Interviewer: The target is a DUF4325 domain-containing protein from Alphaproteobacteria.
Target sequence: MDAVVNIAKDFSEFPFGRYESHGPFNGARFRNEKLLPLLLNGQSVLVDLSDARGLAASFLEEAFGGLVREGLSVEELRRLLKVVSNTDSSLVSEVWFYIEDAAKAVIH
The binder is a nanobody.
Starting binder sequence: QVQLVESGGGLVQPGGRLRLSCAASGFGGLLGLVQWYRQSPGTERELVAAIYWREGVTDYGDSVKGRFTISRDNAKTTVYLEMNSLKPEDTATYYCSARKLGVEYWGRGTQVTVSS

Predicted structure:
Amino acid sequence: MDAVVNIAKDFSEFPFGRYESHGPFNGARFRNEKLLPLLLNGQSVLVDLSDARGLAASFLEEAFGGLVREGLSVEELRRLLKVVSNTDSSLVSEVWFYIEDAAKAVIH
Amino acid sequence: QVQLVESGGGLVQPGGRLRLSCAASGFGGLLGLVQWYRQSPGTERELVAAIYWREGVTDYGDSVKGRFTISRDNAKTTVYLEMNSLKPEDTATYYCSARKLGVEYWGRGTQVTVSS
């Protein structure tokens, strides 16, 4: 069954940036602490984006595009990762765009 | 203790074959994307091949496609780079790399020299 990760409840209501230099609740930290330990063990994860404020491109690209850079193929992510938002469904499409775009860059 | 150890380099004639190994340890089930890079003196490091550990999906740089094959042995936690039809321009130090929770690790490299 899916492990549920709610960004607002389990990480921060105001996530920001890519790296520690941008702040403590950044995309790399979210990826490393909340997503990679589950996904790299083959655990299905549902990420709920609802209620988090200001989910900027930099945060989402690092958190989710960074999964590909960490070794989760797009095919594996399509099986294991679900993303939902009650507040802005366009963010779900944006996340998958970053995942697919990151995969194009693995060799190049 | 995270470690990547390359081996298998050497001196070979043009058209020859070598197989490099990258033994990984300390990743604790978090081994994901493993990449081979190479670098010649005076050049930037070039990504030559990659393998997604869990799915076994592979990809290659244009300069080595059709000549190099990347593969894995799950039991030994080892990635291989089989290099065929070697050319003098393949001469370089070859490194493997992988990430664990956002930290990028590199081996020390193994030298491949292709010369008549």
Every effect on binding we discuss, like every structure, comes out of a structure prediction model, not a laboratory experiment. In the first mutant, tyrosine 52 goes to leucine and aspartate 59 to histidine. Does it gain or lose affinity relative to the reference, the starting design?

Designer: Both positions are in CDR2, counting residues sequentially along the chain. In the reference, the binder's Tyr52 lies against the target's Gly71, Leu72 and Ser73, and its Asp59 against the target's Ile107. The mutant is predicted to lose affinity, so the reference stays. The model can't place either new side chain with confidence. Leucine has no aromatic ring to lay on that loop, which may contribute, but the two changes aren't separated.

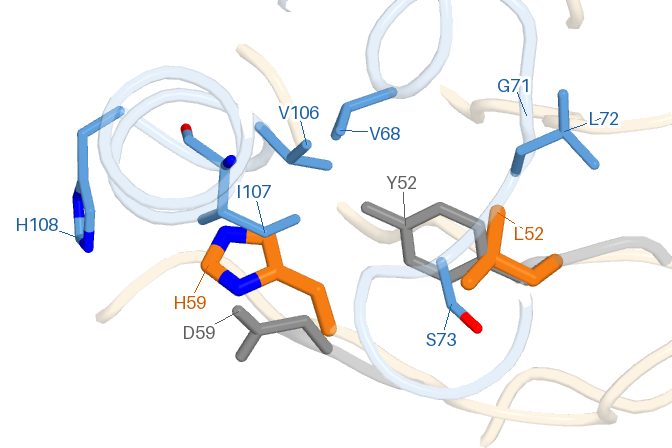
Tyrosine 52 to leucine and aspartate 59 to histidine, with the old side chains in gray, the new ones in orange and target residues including Gly71, Leu72, Ser73 and Ile107 in blue. Only one of the repeated predictions is pictured each time, with dashes for its possible hydrogen bonds; only those that persist from model to model count as bonds in the text.

Interviewer: Next, leucine 33 to phenylalanine and arginine 99 to serine. What does that pair do to binding?

Designer: Leu33, in CDR1, touches the target's Val106. Arg99, in CDR3, rests on the target's Glu70 and forms a salt bridge with it. The pair is predicted to impair binding, and the reference is kept. No reliable contacts can be read for the new residues. Serine carries no charge, so it can't replace the salt bridge, and that is a plausible part of the loss. How much belongs to phenylalanine is unknown.

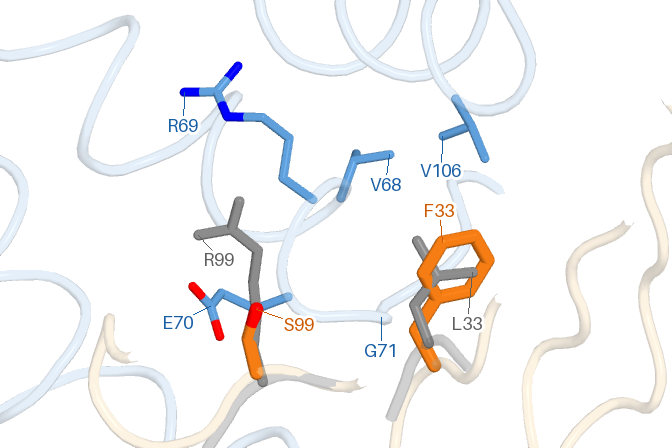
Leucine 33 to phenylalanine and arginine 99 to serine, shown near the target's Val106, Arg69 and Glu70.

Interviewer: Tyrosine 52 to phenylalanine: keep or toss, binding-wise?

Designer: This is the same CDR2 tyrosine that sits on the target's Gly71, Leu72 and Ser73. Keep it; binding is predicted to improve, and this mutant becomes the new reference. Phe52 holds all three contacts and adds the target's Val68. The only thing removed is a polar hydroxyl, so a likely reason is that a purely nonpolar ring suits a patch containing Val68 and Leu72 better.

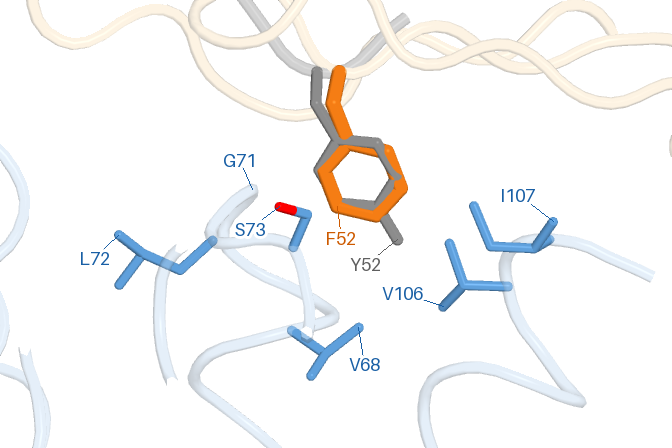
Tyrosine 52 to phenylalanine, beside the target's Val68, Gly71, Leu72 and Ser73.

Interviewer: If phenylalanine 52 to methionine were the only difference from the reference, would binding remain the same?

Designer: Phe52 now covers the target's Val68, Gly71, Leu72 and Ser73. No, binding would be expected to decrease, and phenylalanine stays in the reference. Methionine's position is too uncertain to describe. It is nonpolar too, so greasiness alone doesn't seem to be enough here; the flat aromatic ring probably matters.

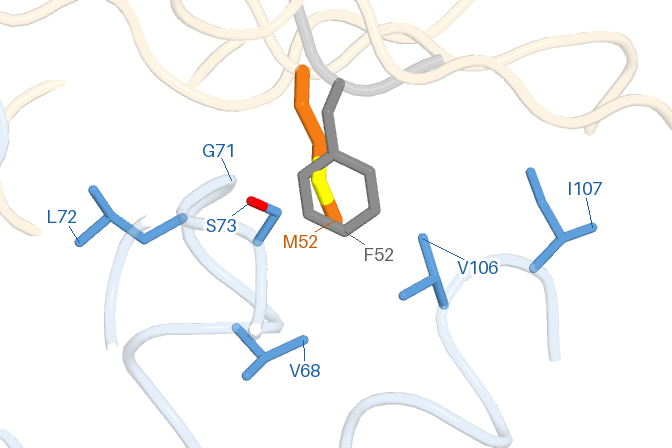
Phenylalanine 52 to methionine, with the target's Val68, Gly71, Leu72 and Ser73 nearby.

Interviewer: Now two CDR1 changes: glycine 32 to lysine and leucine 33 to tryptophan. Is affinity gained or lost?

Designer: Gly32 only brushes the target's Glu70 and Gly71, while Leu33 lies against the target's Val106. The model predicts a large loss of affinity, so neither change is carried forward. It gives no trustworthy placement for either new side chain. Both are much bigger than what they replace, and crowding is a reasonable suspicion. Lysine's positive charge near Glu70 evidently doesn't rescue the pair.

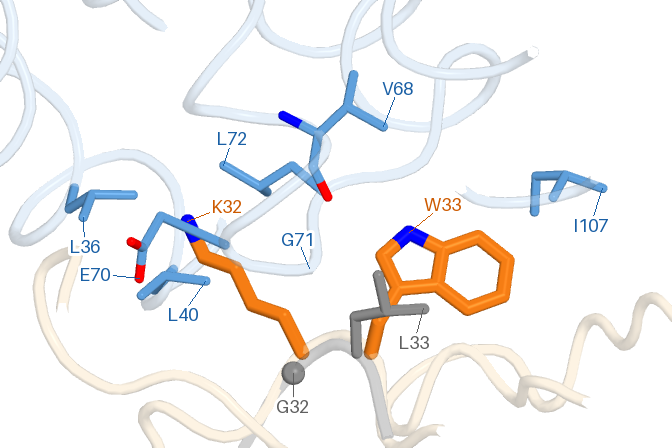
Glycine 32 to lysine and leucine 33 to tryptophan, shown with target residues including Glu70, Gly71 and Leu72.

Interviewer: What does putting asparagine at both positions, glycine 32 to asparagine and leucine 33 to asparagine, do to binding?

Designer: The starting contacts are the same: Gly32 grazing the target's Glu70 and Gly71, Leu33 against its Val106. Binding is predicted to be badly impaired, and the reference doesn't move. The new contacts can't be resolved. At position 33, a polar side chain has replaced a greasy one facing a valine, which is probably a poor exchange. Asparagine at 32 may hurt as well; this mutant can't say which matters more.

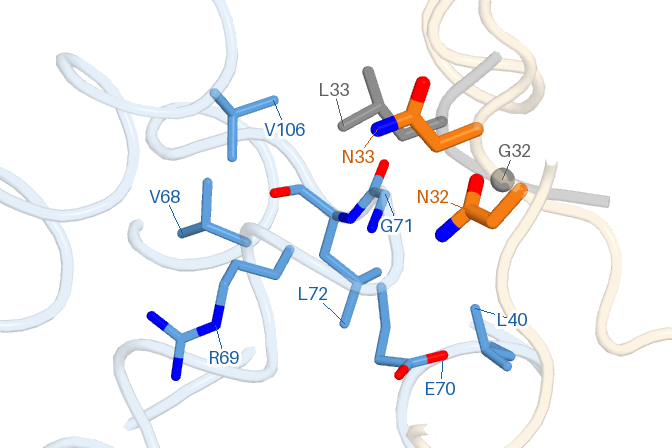
Glycine 32 to asparagine and leucine 33 to asparagine, near the target's Glu70, Gly71 and Val106.

Interviewer: Glutamine 35 to phenylalanine with arginine 99 to aspartate: keep or toss?

Designer: Gln35, in CDR1, makes only marginal contact with the target's Val106 in this reference. Arg99, in CDR3, still has its salt bridge to the target's Glu70. Toss the pair; binding is predicted to worsen greatly. Neither replacement settles into a dependable position. Aspartate would put a negative charge where a positive one was facing Glu70, so repulsion is a likely contributor, though the phenylalanine could also be at fault.

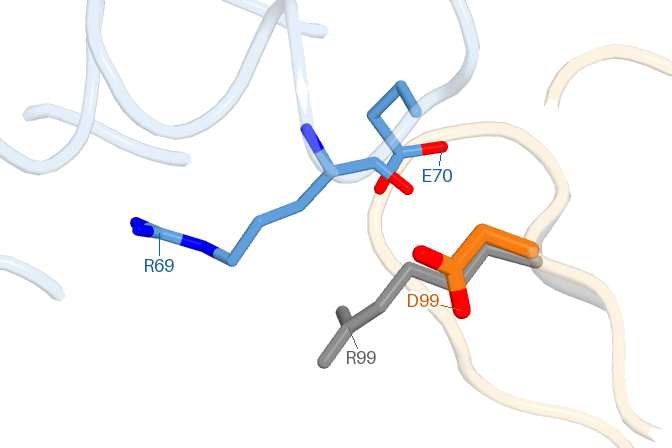
Arginine 99 to aspartate, beside the target's Arg69 and Glu70.

Interviewer: If glutamine 35 to aspartate and phenylalanine 52 to glutamate were the only differences from the reference, would binding remain the same?

Designer: Gln35 has that slight contact with the target's Val106, and Phe52 covers Val68, Gly71, Leu72 and Ser73. No, it would be predicted to decrease, and by a lot, so the reference holds. The model is unsure where both acids go. A charged glutamate in place of a nonpolar ring is a poor match for Val68 and Leu72, which probably accounts for some of the damage. The share due to Asp35 is unknown.

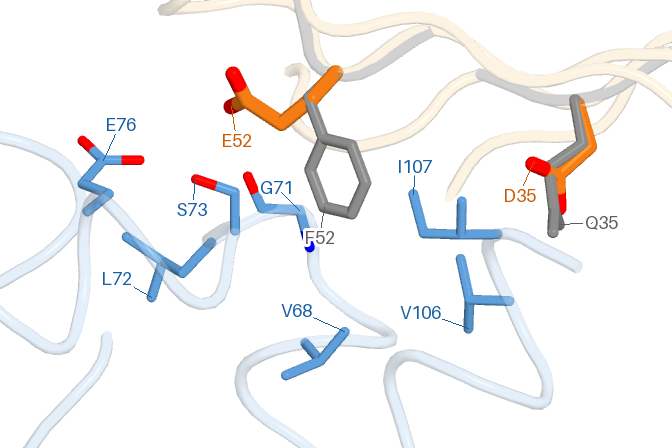
Glutamine 35 to aspartate and phenylalanine 52 to glutamate, with target residues including Val68, Leu72, Ser73 and Val106.

Interviewer: Glutamate 55 to aspartate and valine 57 to isoleucine, both in CDR2. Does this mutant gain or lose affinity?

Designer: Glu55 lies on the target's Glu76, with Glu75 also close, so like charges face each other, but it has a salt bridge to the target's Arg79. Val57 just grazes Glu75. The mutant is predicted to gain affinity, and it becomes the new reference. Asp55 hydrogen-bonds to the target's Ser73, still near Glu76, and Ile57 now rests on Glu75. The binder's Arg54 also picks up contacts with Leu72 and Glu76. There are costs: Arg99 loses its contact and salt bridge with Glu70, and Leu101 lets go of Leu36. The larger isoleucine may simply reach Glu75 better, but the gain can't be divided between the two changes.

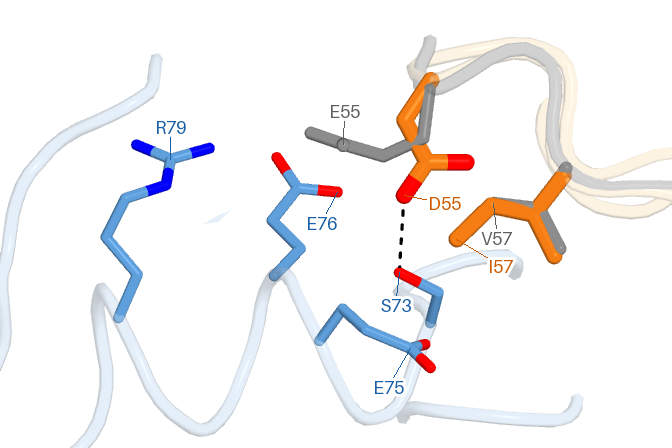
Glutamate 55 to aspartate and valine 57 to isoleucine, near the target's Ser73, Glu75, Glu76 and Arg79.

Interviewer: What does aspartate 59 to leucine do to binding?

Designer: Asp59, in CDR2, lies against the target's Ile107. On its own, this change is predicted to impair binding severely, so the aspartate stays. Leucine's placement is not reliable. The contacts don't explain this result: a greasy side chain next to an isoleucine looks sensible on paper.

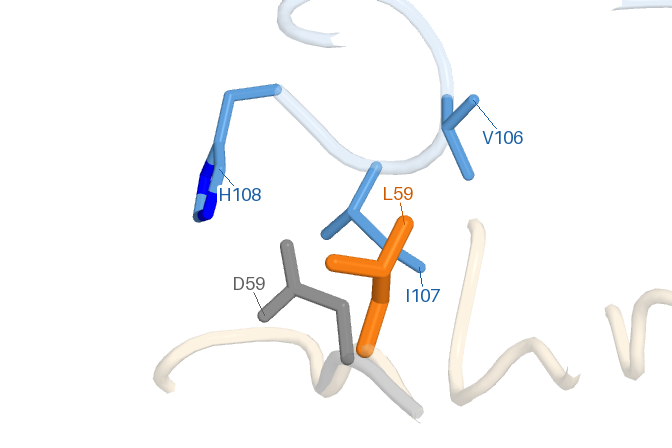
Aspartate 59 to leucine, shown with the target's Val106, Ile107 and His108.

Interviewer: Tryptophan 53 to valine and glutamate 104 to arginine: keep or toss, binding-wise?

Designer: Trp53 is in CDR2 and Glu104 in CDR3, and neither has a lasting contact with the target. Keep both; binding is predicted to improve greatly, and this is the new reference. Val53 and Arg104 don't touch the target steadily either. Elsewhere, Phe52 gains the target's Val106, Arg54 no longer rests on Glu76 but keeps its salt bridge with it, and Arg99 ends up close to the target's Arg69, a like charge. Those shifts hardly account for such a large gain, so the cause stays open, as does the split between the two changes.

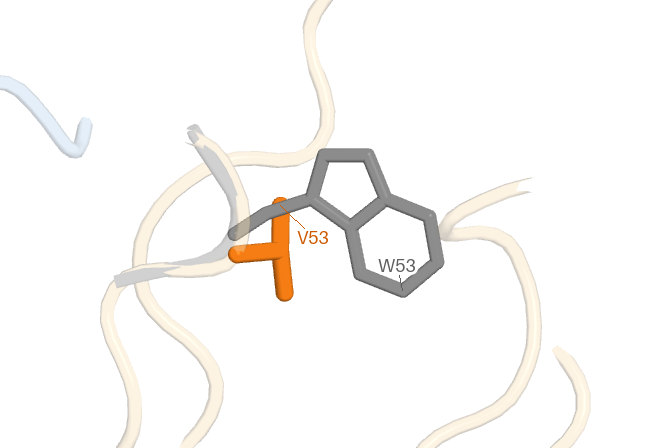
Tryptophan 53 to valine, at a position with no target residue close enough to draw.

Interviewer: If phenylalanine 52 to asparagine and leucine 101 to aspartate were the only differences from the reference, would binding remain the same?

Designer: Phe52 now covers the target's Val68, Gly71, Leu72, Ser73 and Val106. Leu101, in CDR3, lies on the target's Asn32, and its backbone hydrogen-bonds to Glu70. No, a large decrease is predicted, and the reference is unchanged. The new contacts are unclear. Polar asparagine is a weak substitute for a ring among nonpolar neighbours, and that probably counts, but Asp101 is a possible culprit too.

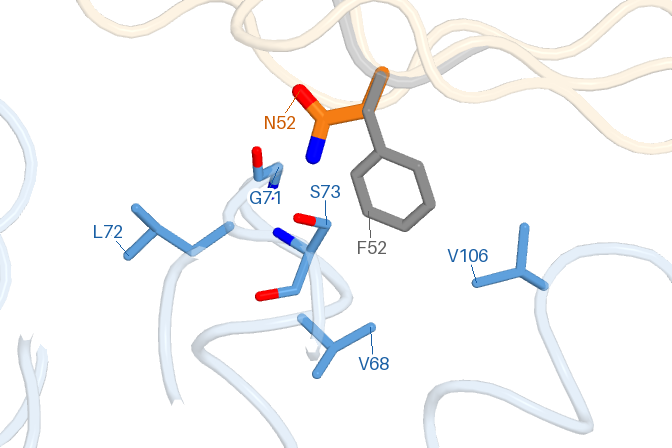
Phenylalanine 52 to asparagine, beside the target's Val68, Gly71, Leu72, Ser73 and Val106.

Interviewer: Phenylalanine 52 to leucine, with glycine 102 to isoleucine. Affinity gained or lost?

Designer: Phe52 has the same five target neighbours. Gly102, in CDR3, offers a backbone hydrogen bond to the target's Glu70. Affinity is predicted to be lost, and heavily; both original residues remain. Nothing firm can be said about where the new side chains sit. Leucine keeps the greasiness but not the ring, in line with the methionine result, while a bulky isoleucine at 102 may do harm of its own.

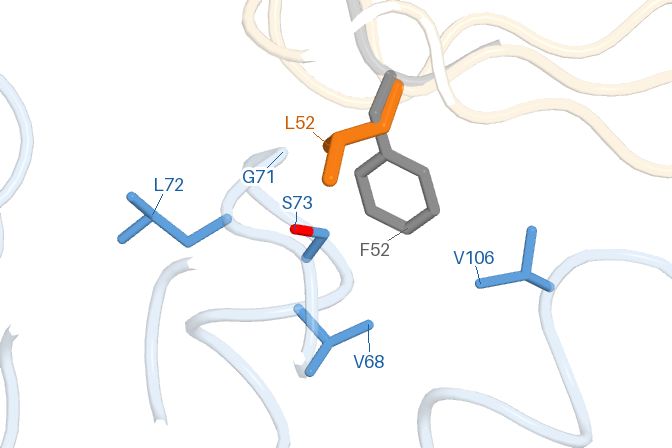
Phenylalanine 52 to leucine, with the target's Val68, Gly71, Leu72, Ser73 and Val106.

Interviewer: What do glycine 32 to lysine and isoleucine 57 to asparagine do to binding?

Designer: Gly32 skims the target's Glu70 and Gly71, and Ile57 rests on the target's Glu75. Together the changes are predicted to impair binding strongly, so the reference carries on as it is. Neither new residue has a dependable position. Lysine is far larger than glycine and may not fit, but losing Ile57 could matter as well.

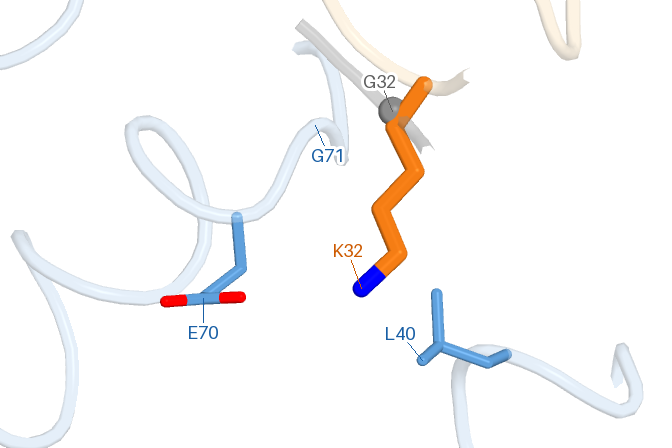
Glycine 32 to lysine, near the target's Leu40, Glu70 and Gly71.

Interviewer: Glycine 32 to serine, by itself: keep or toss?

Designer: The glycine has only that light touch on Glu70 and Gly71. Toss it; binding is predicted to worsen greatly. Yet Ser32 appears to gain contacts: its side chain hydrogen-bonds to the backbone of the target's Glu70, and it rests on Gly71. The contacts alone would suggest the opposite result. Perhaps even a small side chain is too much here, which would also fit lysine and asparagine.

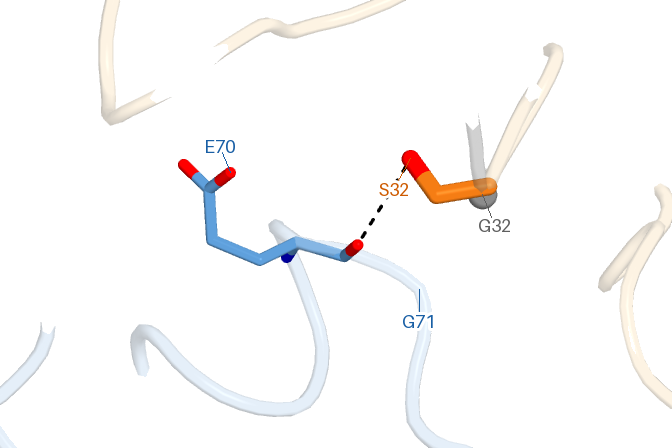
Glycine 32 to serine, beside the target's Glu70 and Gly71.

Interviewer: If phenylalanine 52 to isoleucine and arginine 99 to tyrosine were the only differences from the reference, would binding remain the same?

Designer: Phe52 still covers Val68, Gly71, Leu72, Ser73 and Val106, while Arg99 rests on the target's Arg69 despite the matching charge. No, it would be expected to decrease sharply, and the reference keeps both residues. The model commits to no contacts for the replacements. Isoleucine is another nonpolar side chain without a ring, which probably hurts. Tyrosine removes the like charge near Arg69, but any benefit from that doesn't save the pair.

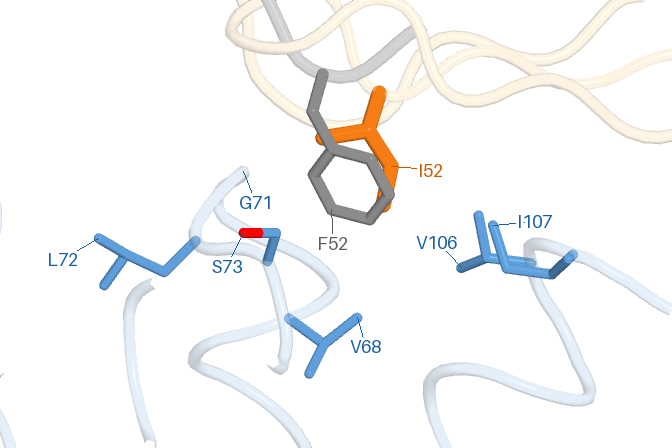
Phenylalanine 52 to isoleucine, with target residues including Val68, Leu72, Ser73 and Val106.

Interviewer: Arginine 54 to isoleucine and glycine 102 to asparagine. Does this mutant gain or lose affinity?

Designer: Arg54, in CDR2, does several jobs: its side chain hydrogen-bonds to the backbone of the target's Leu40, it lies on Leu40 and Leu72, and it has a salt bridge with Glu76. Gly102 has its backbone hydrogen bond to Glu70. A large loss of affinity is predicted, and the reference stands. Ile54 merely grazes Leu40, Gly71 and Glu76, while Asn102 keeps the backbone bond. An uncharged isoleucine can't form the salt bridge, so Arg54 is the likelier source of the loss, though the mutant doesn't prove it.

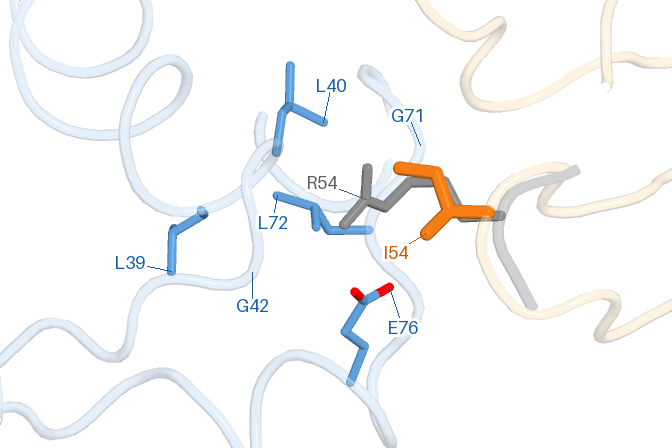
Arginine 54 to isoleucine, near the target's Leu40, Gly71, Leu72 and Glu76.

Interviewer: So which design comes out on top?

Designer: The reference set by valine 53 and arginine 104. It differs from the start by Phe52, Val53, Asp55, Ile57 and Arg104, and is predicted to bind far better.
Final binder sequence: QVQLVESGGGLVQPGGRLRLSCAASGFGGLLGLVQWYRQSPGTERELVAAIFVRDGITDYGDSVKGRFTISRDNAKTTVYLEMNSLKPEDTATYYCSARKLGVRYWGRGTQVTVSS

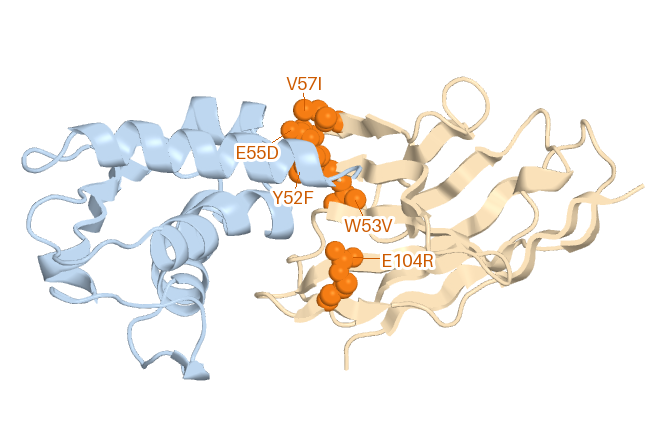
The whole final complex, with the target in pale blue, the binder in pale orange and the side chains that differ from the start as orange spheres.

Interviewer: What does this target want from a binder?

Designer: The predictions favor a nonpolar aromatic ring at position 52, against the target's Val68, Gly71, Leu72, Ser73 and Val106. Phenylalanine beats tyrosine there, and methionine fails by itself. Leucine, isoleucine, asparagine and glutamate fail too, though always alongside another change.

Position 54 seems to need arginine's positive charge for Glu76, and its reach to Leu40. Position 32 should stay glycine: serine alone is costly, even with an added hydrogen bond. Position 59 favors aspartate, for reasons the contacts don't show.

Some lessons are softer. Aspartate 55 and isoleucine 57 help as a pair, by Ser73 and Glu75. Leu33, facing Val106, is best left alone, since phenylalanine, tryptophan and asparagine all appear in losing pairs. The same caution covers Gln35, Arg99, Leu101 and Gly102, none of them tested singly. Arg99 is the puzzle: its replacements all sit in losing pairs, yet the design improves even after its salt bridge to Glu70 disappears.

Avoid polar or acidic side chains on the Val68 and Leu72 patch, and bulk at position 32. And don't judge a change by contacts alone: valine 53 and arginine 104 touch nothing steadily, yet together they bring a large predicted gain.